# A nanobody against an FMN reductase-like protein

The target was an NADPH-dependent FMN reductase-like domain-containing protein from Cellvibrionales.

Target sequence: MTQIIVVSGSHRPGSQSLKVSKVFVSSLMGRGTVNGVSILDLADQTLPLWGMDETQGQISQVDVAELKNNISAASGFVIVCPEWHGMVPAALKNFFLHFSGGELAHKPALLTAVSSGIGGAYPISELRASSYKNSRICYLPEHLIVRNVESVLNENSALNNGNHNSLMERLEFCVDLLVEYVNAFKRIRDSEVVSNKRFKNGM

Starting nanobody, numbered sequentially along the chain: QLQLVESGGGLVQAGGSLRLSCTASGSISLMGWFRQGPGKEREFVAVIFVDDGATYYVDSVKGRFTISRDNAKNTLYLQMNSLKSEDTAVYYCAAASKKYSFLFYWGKGTRVTVSS

In silico complex, binder last:
């Protein structure tokens, strides 16, 4: 059963990252080999800060154990990351700290950056450089950068600028590629070298 | 478990209209319509998100089909206007539960035939 999780990396409600995530959901629902797709919205699924003891002020509204099971059942991911101050948001960094126990391991992921302006490259570089070590997530060589995000991928087509159609074509290509990687990586995860789990952490 | 019941399929002349409905039980985060034509793979038609009412459509149906939801009845609709023979398919309702937001539940489908 092929399930894909779209991670909306903004902790702000009603974000442009959530809008982009919904477009990915609609695209993925159209692929016949995809049996399920959903959004993990970090604005709704607020994780406690990793590495802290639980206190009344740090008690999560999220059942982290149930979420770990749901992520473990997924075969691939789309990571939608807004650029805040040139950085990956703290909530998305925290997500990768929580899910380093095999839940993401040897699973392909499509990176997507979101910018209100002409940015987006910095969080892509940051995620490719650091988020994989113990998570074992496998980023596709393709990524999407959604610039001027308020002017593309809108439900009301009158709000979309002239770059919307070419961006959608690139998005559909990236989704097709992700589905191919998801299918291919099943064989990798079923291999003896991976399934024996002898070396869980990276170097 | 979420249960989905579709209705409203049938035979219609090209250029005509048809309205599909789907009644869902339980909490829902999104609902949508898919279709599978003869000899084709299942394709996405339209989706509506419960939180803000946002809708998305495949390009081939934009301007002809309208997805909507009746909050009081927990019922999803697909209004299909200006039907073409290529719209002939089995139409499936789908939903994601808020309780298990990444699982899709599927209806059994309702057949739409558009004659020329």
């Amino acid at each position: 059963m092929t399930q894909i999780i779209v991670v909306s990396g903004s902790h702000r409600p009603g974000s442009q990252s959530l809008k982009v995530s919904k477009v990915f959901v609609s695209s993925l629902m159209g692929r016949g080999t995809v049996n399920g797709v959903s959004i993990l919205d970090l604005a709704d699924q607020t994780l406690p800060l990793w590495g802290m003891d639980e206190t009344q002020g740090q008690i999560s509204q999220v059942d982290v154990a149930e979420l770990k099971n749901n992520i473990s059942a997924a075969s691939g991911f789309v990571i939608v990351c807004p650029e805040w101050h040139g950085m990956v948001p703290a909530a998305l960094k925290n997500f990768f700290l929580h899910f380093s126990g095999g839940e993401l391991a040897h699973k392909p992921a499509l990176l997507t950056a979101v910018s209100s302006g002409i940015g987006g490259a910095y969080p892509i570089s940051e995620l490719r450089a650091s988020s994989y070590k113990n998570s074992r997530i496998c980023y596709l060589p393709e990524h999407l950068i959604v610039r001027n995000v308020e002017s593309v991928l809108n439900e009301n087509s009158a709000l979309n600028n002239g770059n919307h159609n070419s961006l959608m074509e690139r998005l559909e290509f990236c989704v097709d590629l992700l589905v191919e990687y998801v299918n291919a990586f099943k064989r990798i995860r079923d291999s003896e070298v991976v399934s024996n789990k002898r070396f869980k952490n990276g170097m | 478990q979420l249960q989905l019941v579709e209705s409203g399929g049938g035979l219609v002349q090209a250029g005509g209209s048809l309205r599909l409905s789907c009644t869902a039980s339980g909490s829902i985060s999104l609902m949508g319509w898919f279709r599978q034509g003869p000899g084709k793979e299942r394709e996405f038609v339209a989706v509506i998100f419960v939180d803000d009412g946002a809708t998305y459509y495949v390009d081939s149906v934009k301007g002809r089909f309208t997805i909507s939801r009746d909050n009081a009845k927990n019922t999803l609709y697909l209004q299909m206007n200006s039907l073409k023979s290529e719209d002939t398919a089995v139409y499936y309702c789908a939903a994601a539960s808020k309780k298990y937001s990444f699982l899709f539940y599927w209806g059994k489908g309702t057949r739409v035939t558009v004659s020329s």

All structures and outcomes here were computed, with each verdict resting on a prediction model's score for the interface and none on an experiment.

## The helix face and neighboring strands

The first round combined F49E, T55H and F102T. Binder F49 lay against the target's helical K22 and V25, T55 hydrogen-bonded to target E155, and F102 rested on target Q3, S38 and N70. The set was predicted to be very harmful. The nanobody could no longer be placed reliably, plausibly because two aromatic surfaces had been removed at once.

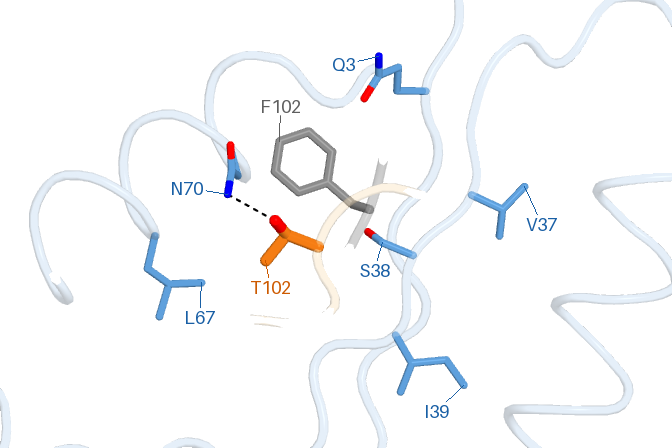
F102T beside target Q3, S38 and N70, with the old side chain gray, the new one orange and target residues blue. Here and below, any dashes link polar atoms that lie close in one sampled model; a bond that most other predictions lack is treated as absent in the text.

Round 2 made V47I and F49M in the starting design, where V47 touched target M29 and F49 covered target K22 and V25. The pair was computed to be strongly unfavorable. No dependable pose emerged, suggesting that hydrophobic character alone was not enough on this helix and that shape also mattered.

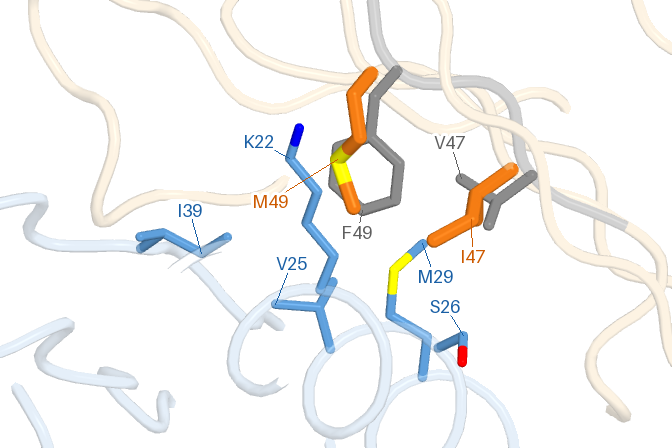
F49M and V47I with target K22, V25 and M29.

Round 3 introduced T55A, S101P and L103K. Binder T55 bonded to target E155 through both backbone and side chain, while S101 only grazed target S38 and I39, and L103 grazed target Q3. These mutations were predicted to be helpful, and the variant became the baseline, the design on which later rounds were built. A55 kept the backbone bond, P101 brushed target S38, and K103 had no lasting contact. The threonine hydroxyl thus seemed dispensable. Proline may have stiffened the binder's loop, but the contacts did not explain the gain.

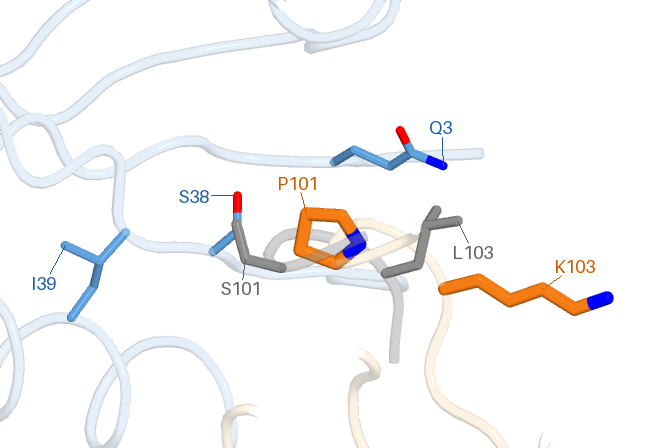
S101P and L103K near target Q3, S38 and I39.

In round 4 the mutations were F49Y, G53H and F102Q. Binder F49 sat on target K22 and V25, and G53 skimmed target E155. F102 lay against target I5, S38 and N70, with a backbone hydrogen bond to Q3. The variant was far inferior to the baseline by the score. Y49 kept only target K22, and H53 found no steady partner. Q102 retained the packing and bonded to target Q45 instead of Q3, while binder P101 also reached Q45. Added polarity at 49 or 102 may have suited the nonpolar parts of these sites poorly.

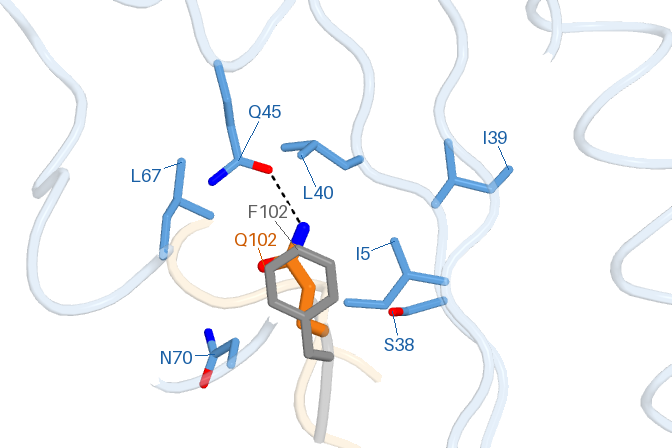
F102Q among target I5, S38, Q45 and N70.

## Around target K22 and M29

Round 5 paired D52Y with F104V. Binder D52 formed a salt bridge with target K22, and F104 leaned on target M29 and G36. The change was expected to hurt badly. The model settled on no clear arrangement, and the loss of a charge pair was one reasonable explanation.

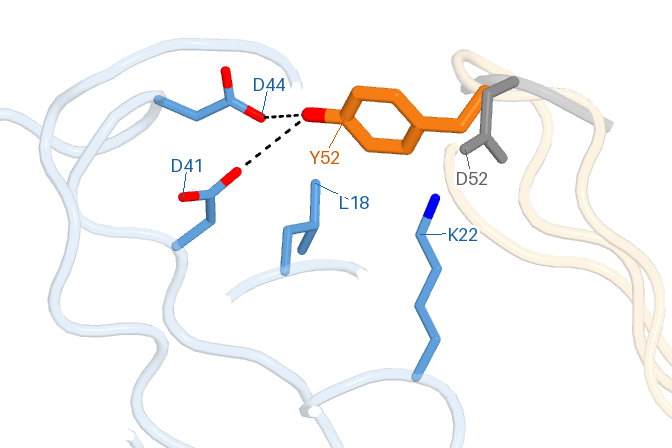
D52Y near target L18, K22, D41 and D44.

V47L, F49E and K99N followed in round 6. Binder V47 and F49 together covered target M29, K22 and V25, whereas K99 had no regular partner. This combination was computed to be highly unfavorable, and its pose was uncertain. Although glutamate can pair with lysine, it was probably a poor substitute for a ring lying on valine and the hydrocarbon stem of lysine.

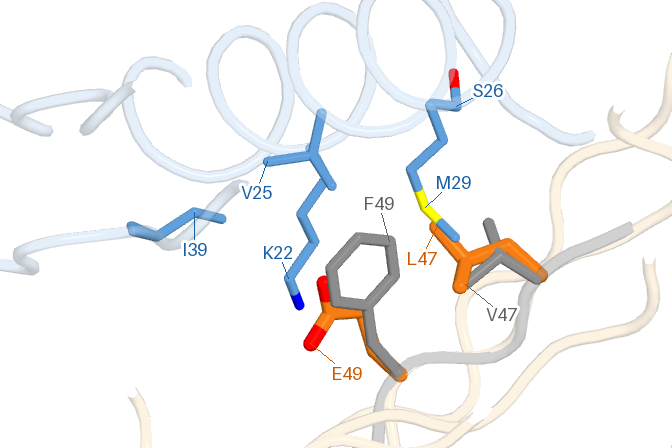
F49E and V47L alongside target K22, V25 and M29.

Round 7 tried V47I, F49S and A54S. The old residues met target M29, target K22 and V25, and, faintly, target E155, respectively. By the score, the result was much inferior. No trustworthy complex was obtained, perhaps because the small serine at 49 left the helix uncovered, although V47I could also have contributed.

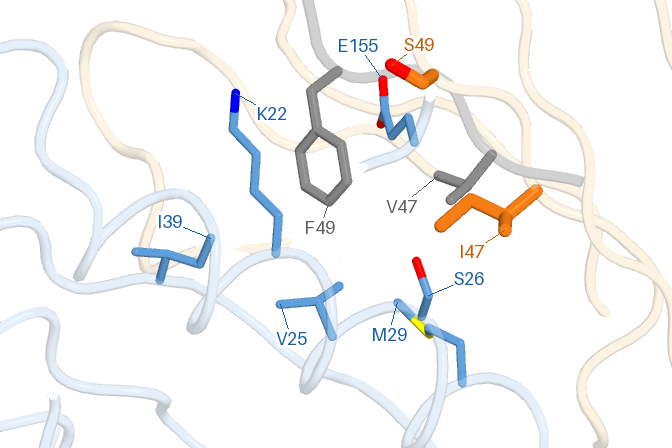
F49S and V47I with target K22, V25, M29 and E155.

## The strand surface and the adjoining helix

Round 8 applied F102R and F104P. Binder F102 contacted target Q3, I5, S38 and N70, and F104 lay on target M29 and G36. The mutations were predicted to be harmful, though less severely than the earlier losses. R102 bonded to the backbone of target I39 and formed a salt bridge with D44, while P104 only skimmed target N35 and G36. Binder Y100 gained a bond to the target's I39 backbone and packing against L40 and Q45. These new contacts apparently did not repay the lost aromatic packing.

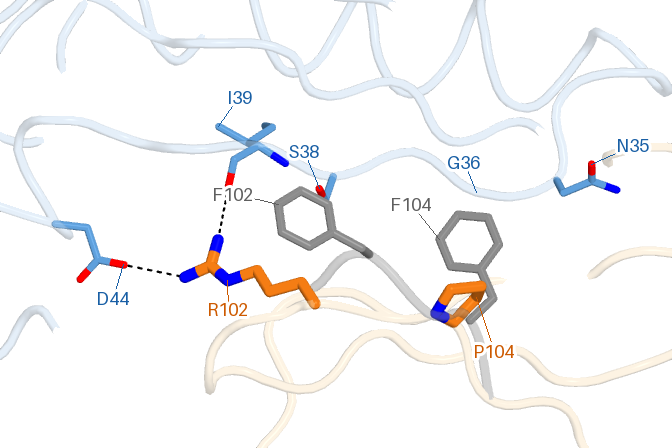
F102R and F104P with target N35, G36, I39 and D44.

Round 9 brought together V47P, D52N and Y56I. Binder V47 touched target M29, D52 paired with target K22, and Y56 spanned target K22, V23 and S26. The trio was expected to hurt greatly, and it yielded no reliable pose. A distorted binder strand, a neutralized charge and a missing ring were all possible causes.

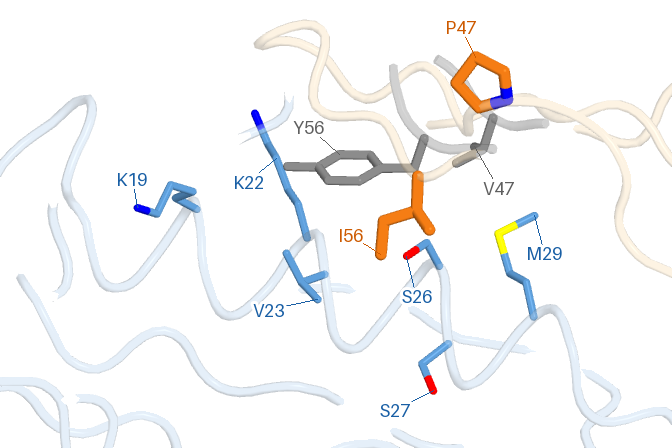
Y56I and V47P beside target K22, V23, S26 and M29.

Round 10 consisted of A54S, A96V and F104E. Binder A54 lightly touched target E155, A96 had no consistent contact, and F104 rested on target M29 and G36. The set was predicted to be harmless but no improvement, so it was not kept. S54 packed against target E155, V96 remained without a partner, and E104 merely brushed target N35, G36 and V37. The ring at 104 therefore appeared nonessential, unless the other mutations offset its loss.

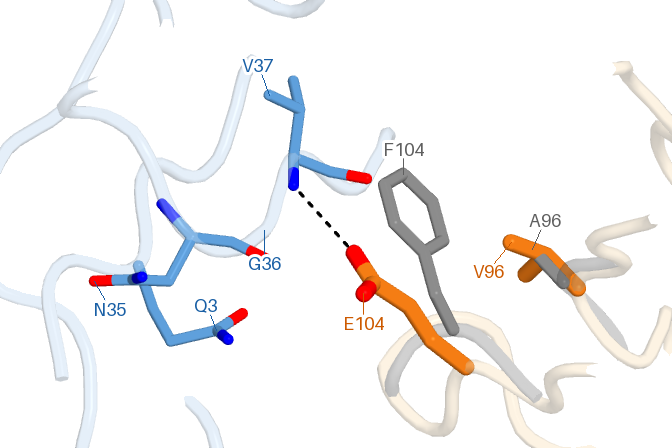
F104E and A96V with target Q3, N35, G36 and V37.

In round 11, F49V and G53S replaced the ring on target K22 and V25 and a glycine at the fringe of target E155. The computed effect was strongly unfavorable. The nanobody's position was unresolved. Valine may have been too short to replace the ring, or the binder's loop may have needed glycine's flexibility.

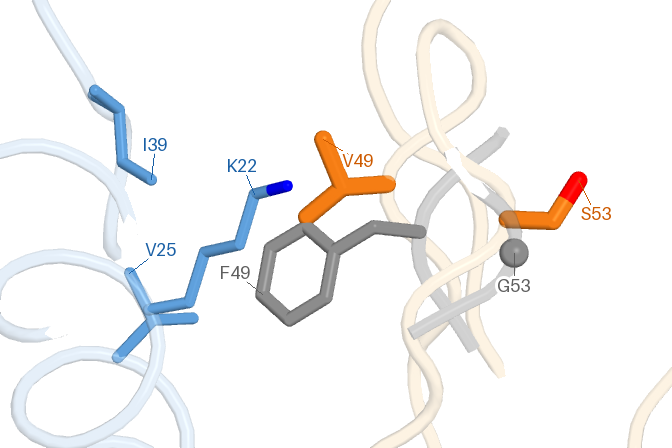
F49V and G53S with target K22, V25 and I39.

Round 12 combined D51T, Y56V and F104L. Binder D51 made its own salt bridge to target K22, Y56 covered target K22, V23 and S26, and F104 met target M29 and G36. The variant was far inferior by the score and lacked a convincing pose. Since position 104 had tolerated glutamate, the lost charge at 51 or ring at 56 seemed the likelier cause.

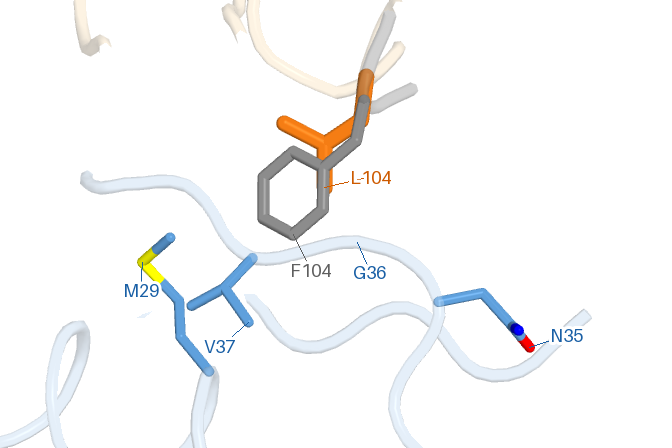
F104L near target M29, G36 and V37.

## The rim at target V37, Q45 and E66

Round 13 made L30R and Y100N. Binder L30 had only glancing contact with target V25 and M29, and Y100 had no stable contact. The pair was computed to be favorable and entered the baseline. R30 hydrogen-bonded to the backbone of target V37, and N100 to target E66. Binder P101 gained packing on target Q45, while F104 left target M29. Giving two underused positions polar partners probably accounted for the gain, though their shares could not be separated.

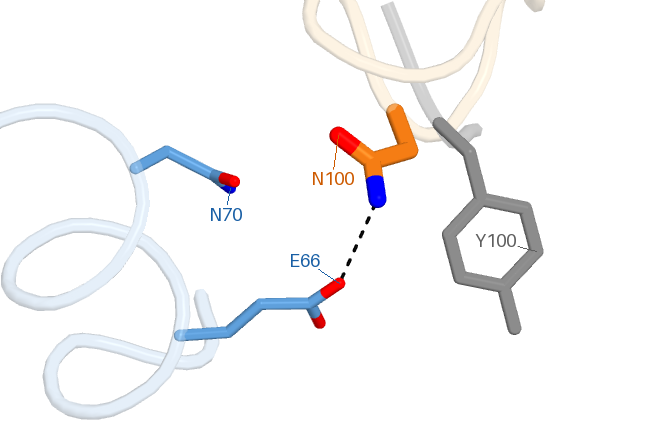
Y100N beside target E66 and N70.

Round 14 introduced D52W and P101Y. Binder D52 paired with target K22, while P101 made a backbone hydrogen bond to target S38 and touched Q45. The mutations were predicted to be very harmful. The nanobody adopted a different pose, with W52 on target L18, K22 and I39, and Y101 on target I5, S38 and N70, making a backbone bond to the last. The salt bridge was gone, and Y101 occupied surface previously used by binder F102, so the added bulk seemingly disrupted the existing fit.

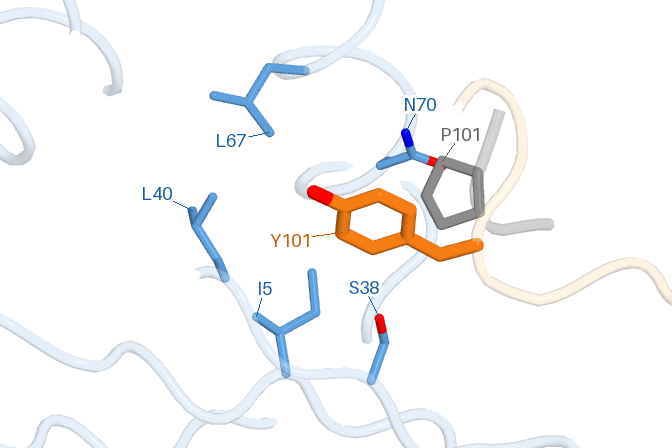
P101Y among target I5, S38, L67 and N70.

A96V, K98L and K99R made up round 15. Binder A96 and K98 had no persistent target contact, and K99 just reached target Q45. The variant was superior by the score and became the baseline. V96 and L98 still lacked partners, and R99 still only grazed target Q45. Binder F104 shifted its packing from target S38 to G36, and P101 lost its packing on target Q45. The contacts offered no clear explanation, though an effect on loop shape was possible.

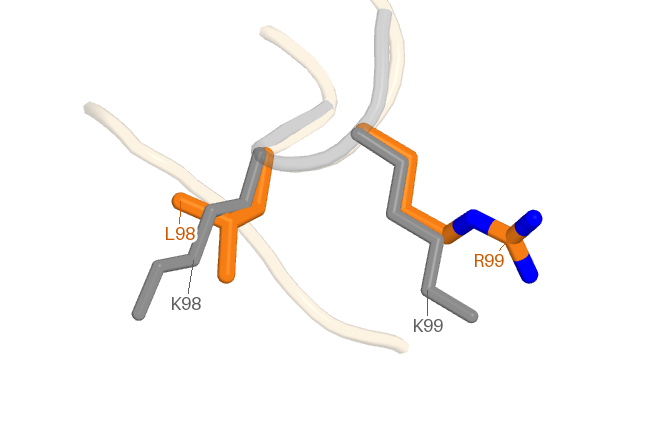
K99R and K98L, with no target residue near enough to be drawn.

## Target S26 and N70

Round 16 tried R30W, Y56R and F102N. Binder R30 bonded to the backbone of target V37, Y56 lay across target K22, V23 and S26, and F102 nestled among target I5, S38, L67 and N70. The set was expected to hurt severely. W30 kept the bond and added packing on target V25 and M29. R56 lost target K22 but bonded to the backbone of L153, and N102 held only target N70, through packing and a bond to its backbone. Binder F44 gained target S26, while N100 lost its bond to target E66. Uncovering target I5 and L67, and placing a positive charge near K22, were both plausible costs.

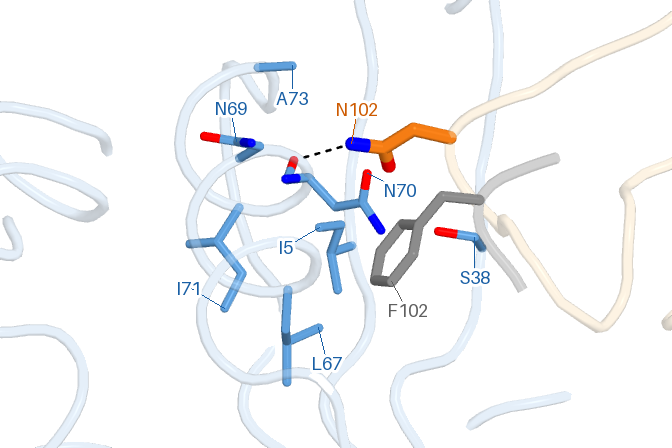
F102N with target I5, S38, L67 and N70.

Round 17 applied V47E, Y56Q and F104L. Binder V47 sat on target M29, Y56 on target K22, V23 and S26, and F104 on target G36 and V37. The outcome was computed to be strongly unfavorable. E47 scarcely reached target V25, Q56 kept only target S26, and L104 had no steady contact. Binder F49 gained target I39, and F44 lost target G30. Thinner nonpolar coverage of the helix was the likely reason.

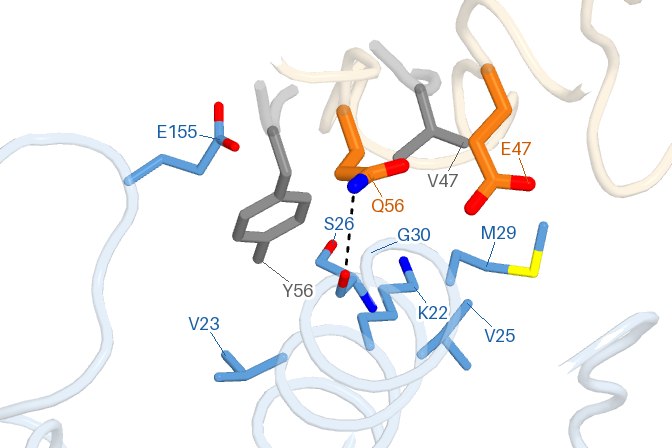
Y56Q and V47E along target K22, V23, V25, S26 and M29.

## The interface as a whole

The best design was the baseline from round 15, carrying L30R, T55A, A96V, K98L, K99R, Y100N, S101P and L103K. It was far superior to the start by the score, and its interface was predicted with confidence.

Final sequence: QLQLVESGGGLVQAGGSLRLSCTASGSISRMGWFRQGPGKEREFVAVIFVDDGAAYYVDSVKGRFTISRDNAKNTLYLQMNSLKSEDTAVYYCAAVSLRNPFKFYWGKGTRVTVSS

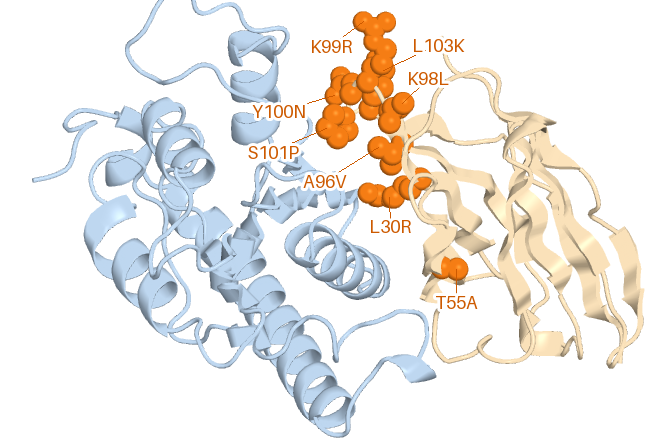
The final complex, with the target pale blue, the binder pale orange and side chains that differ from the start as orange spheres.

The predictions favored a binder that covered the target helix from K22 to G30 with aromatic and other nonpolar side chains: F49 on target K22 and V25, Y56 on target K22, V23 and S26, and V47 and F44 on target M29. They also favored acidic side chains at binder 51 and 52 to pair with target K22, and phenylalanine at binder 102 against target I5, S38, L67 and N70. Every round that altered 47, 49, 51, 52, 56 or 102 was predicted to be harmful, although no mutation was tested alone.

The predicted gains came at the margins, in designs that placed hydrogen-bonding side chains at binder 30 and 100, toward the target's V37 backbone and E66, and that changed weakly engaged residues around binder F102. Position 104 appeared more forgiving than the other rings tested. The predictions argued against shrinking the central aromatics or making them more polar, removing the acids beside target K22, and trading established packing for new polar contacts.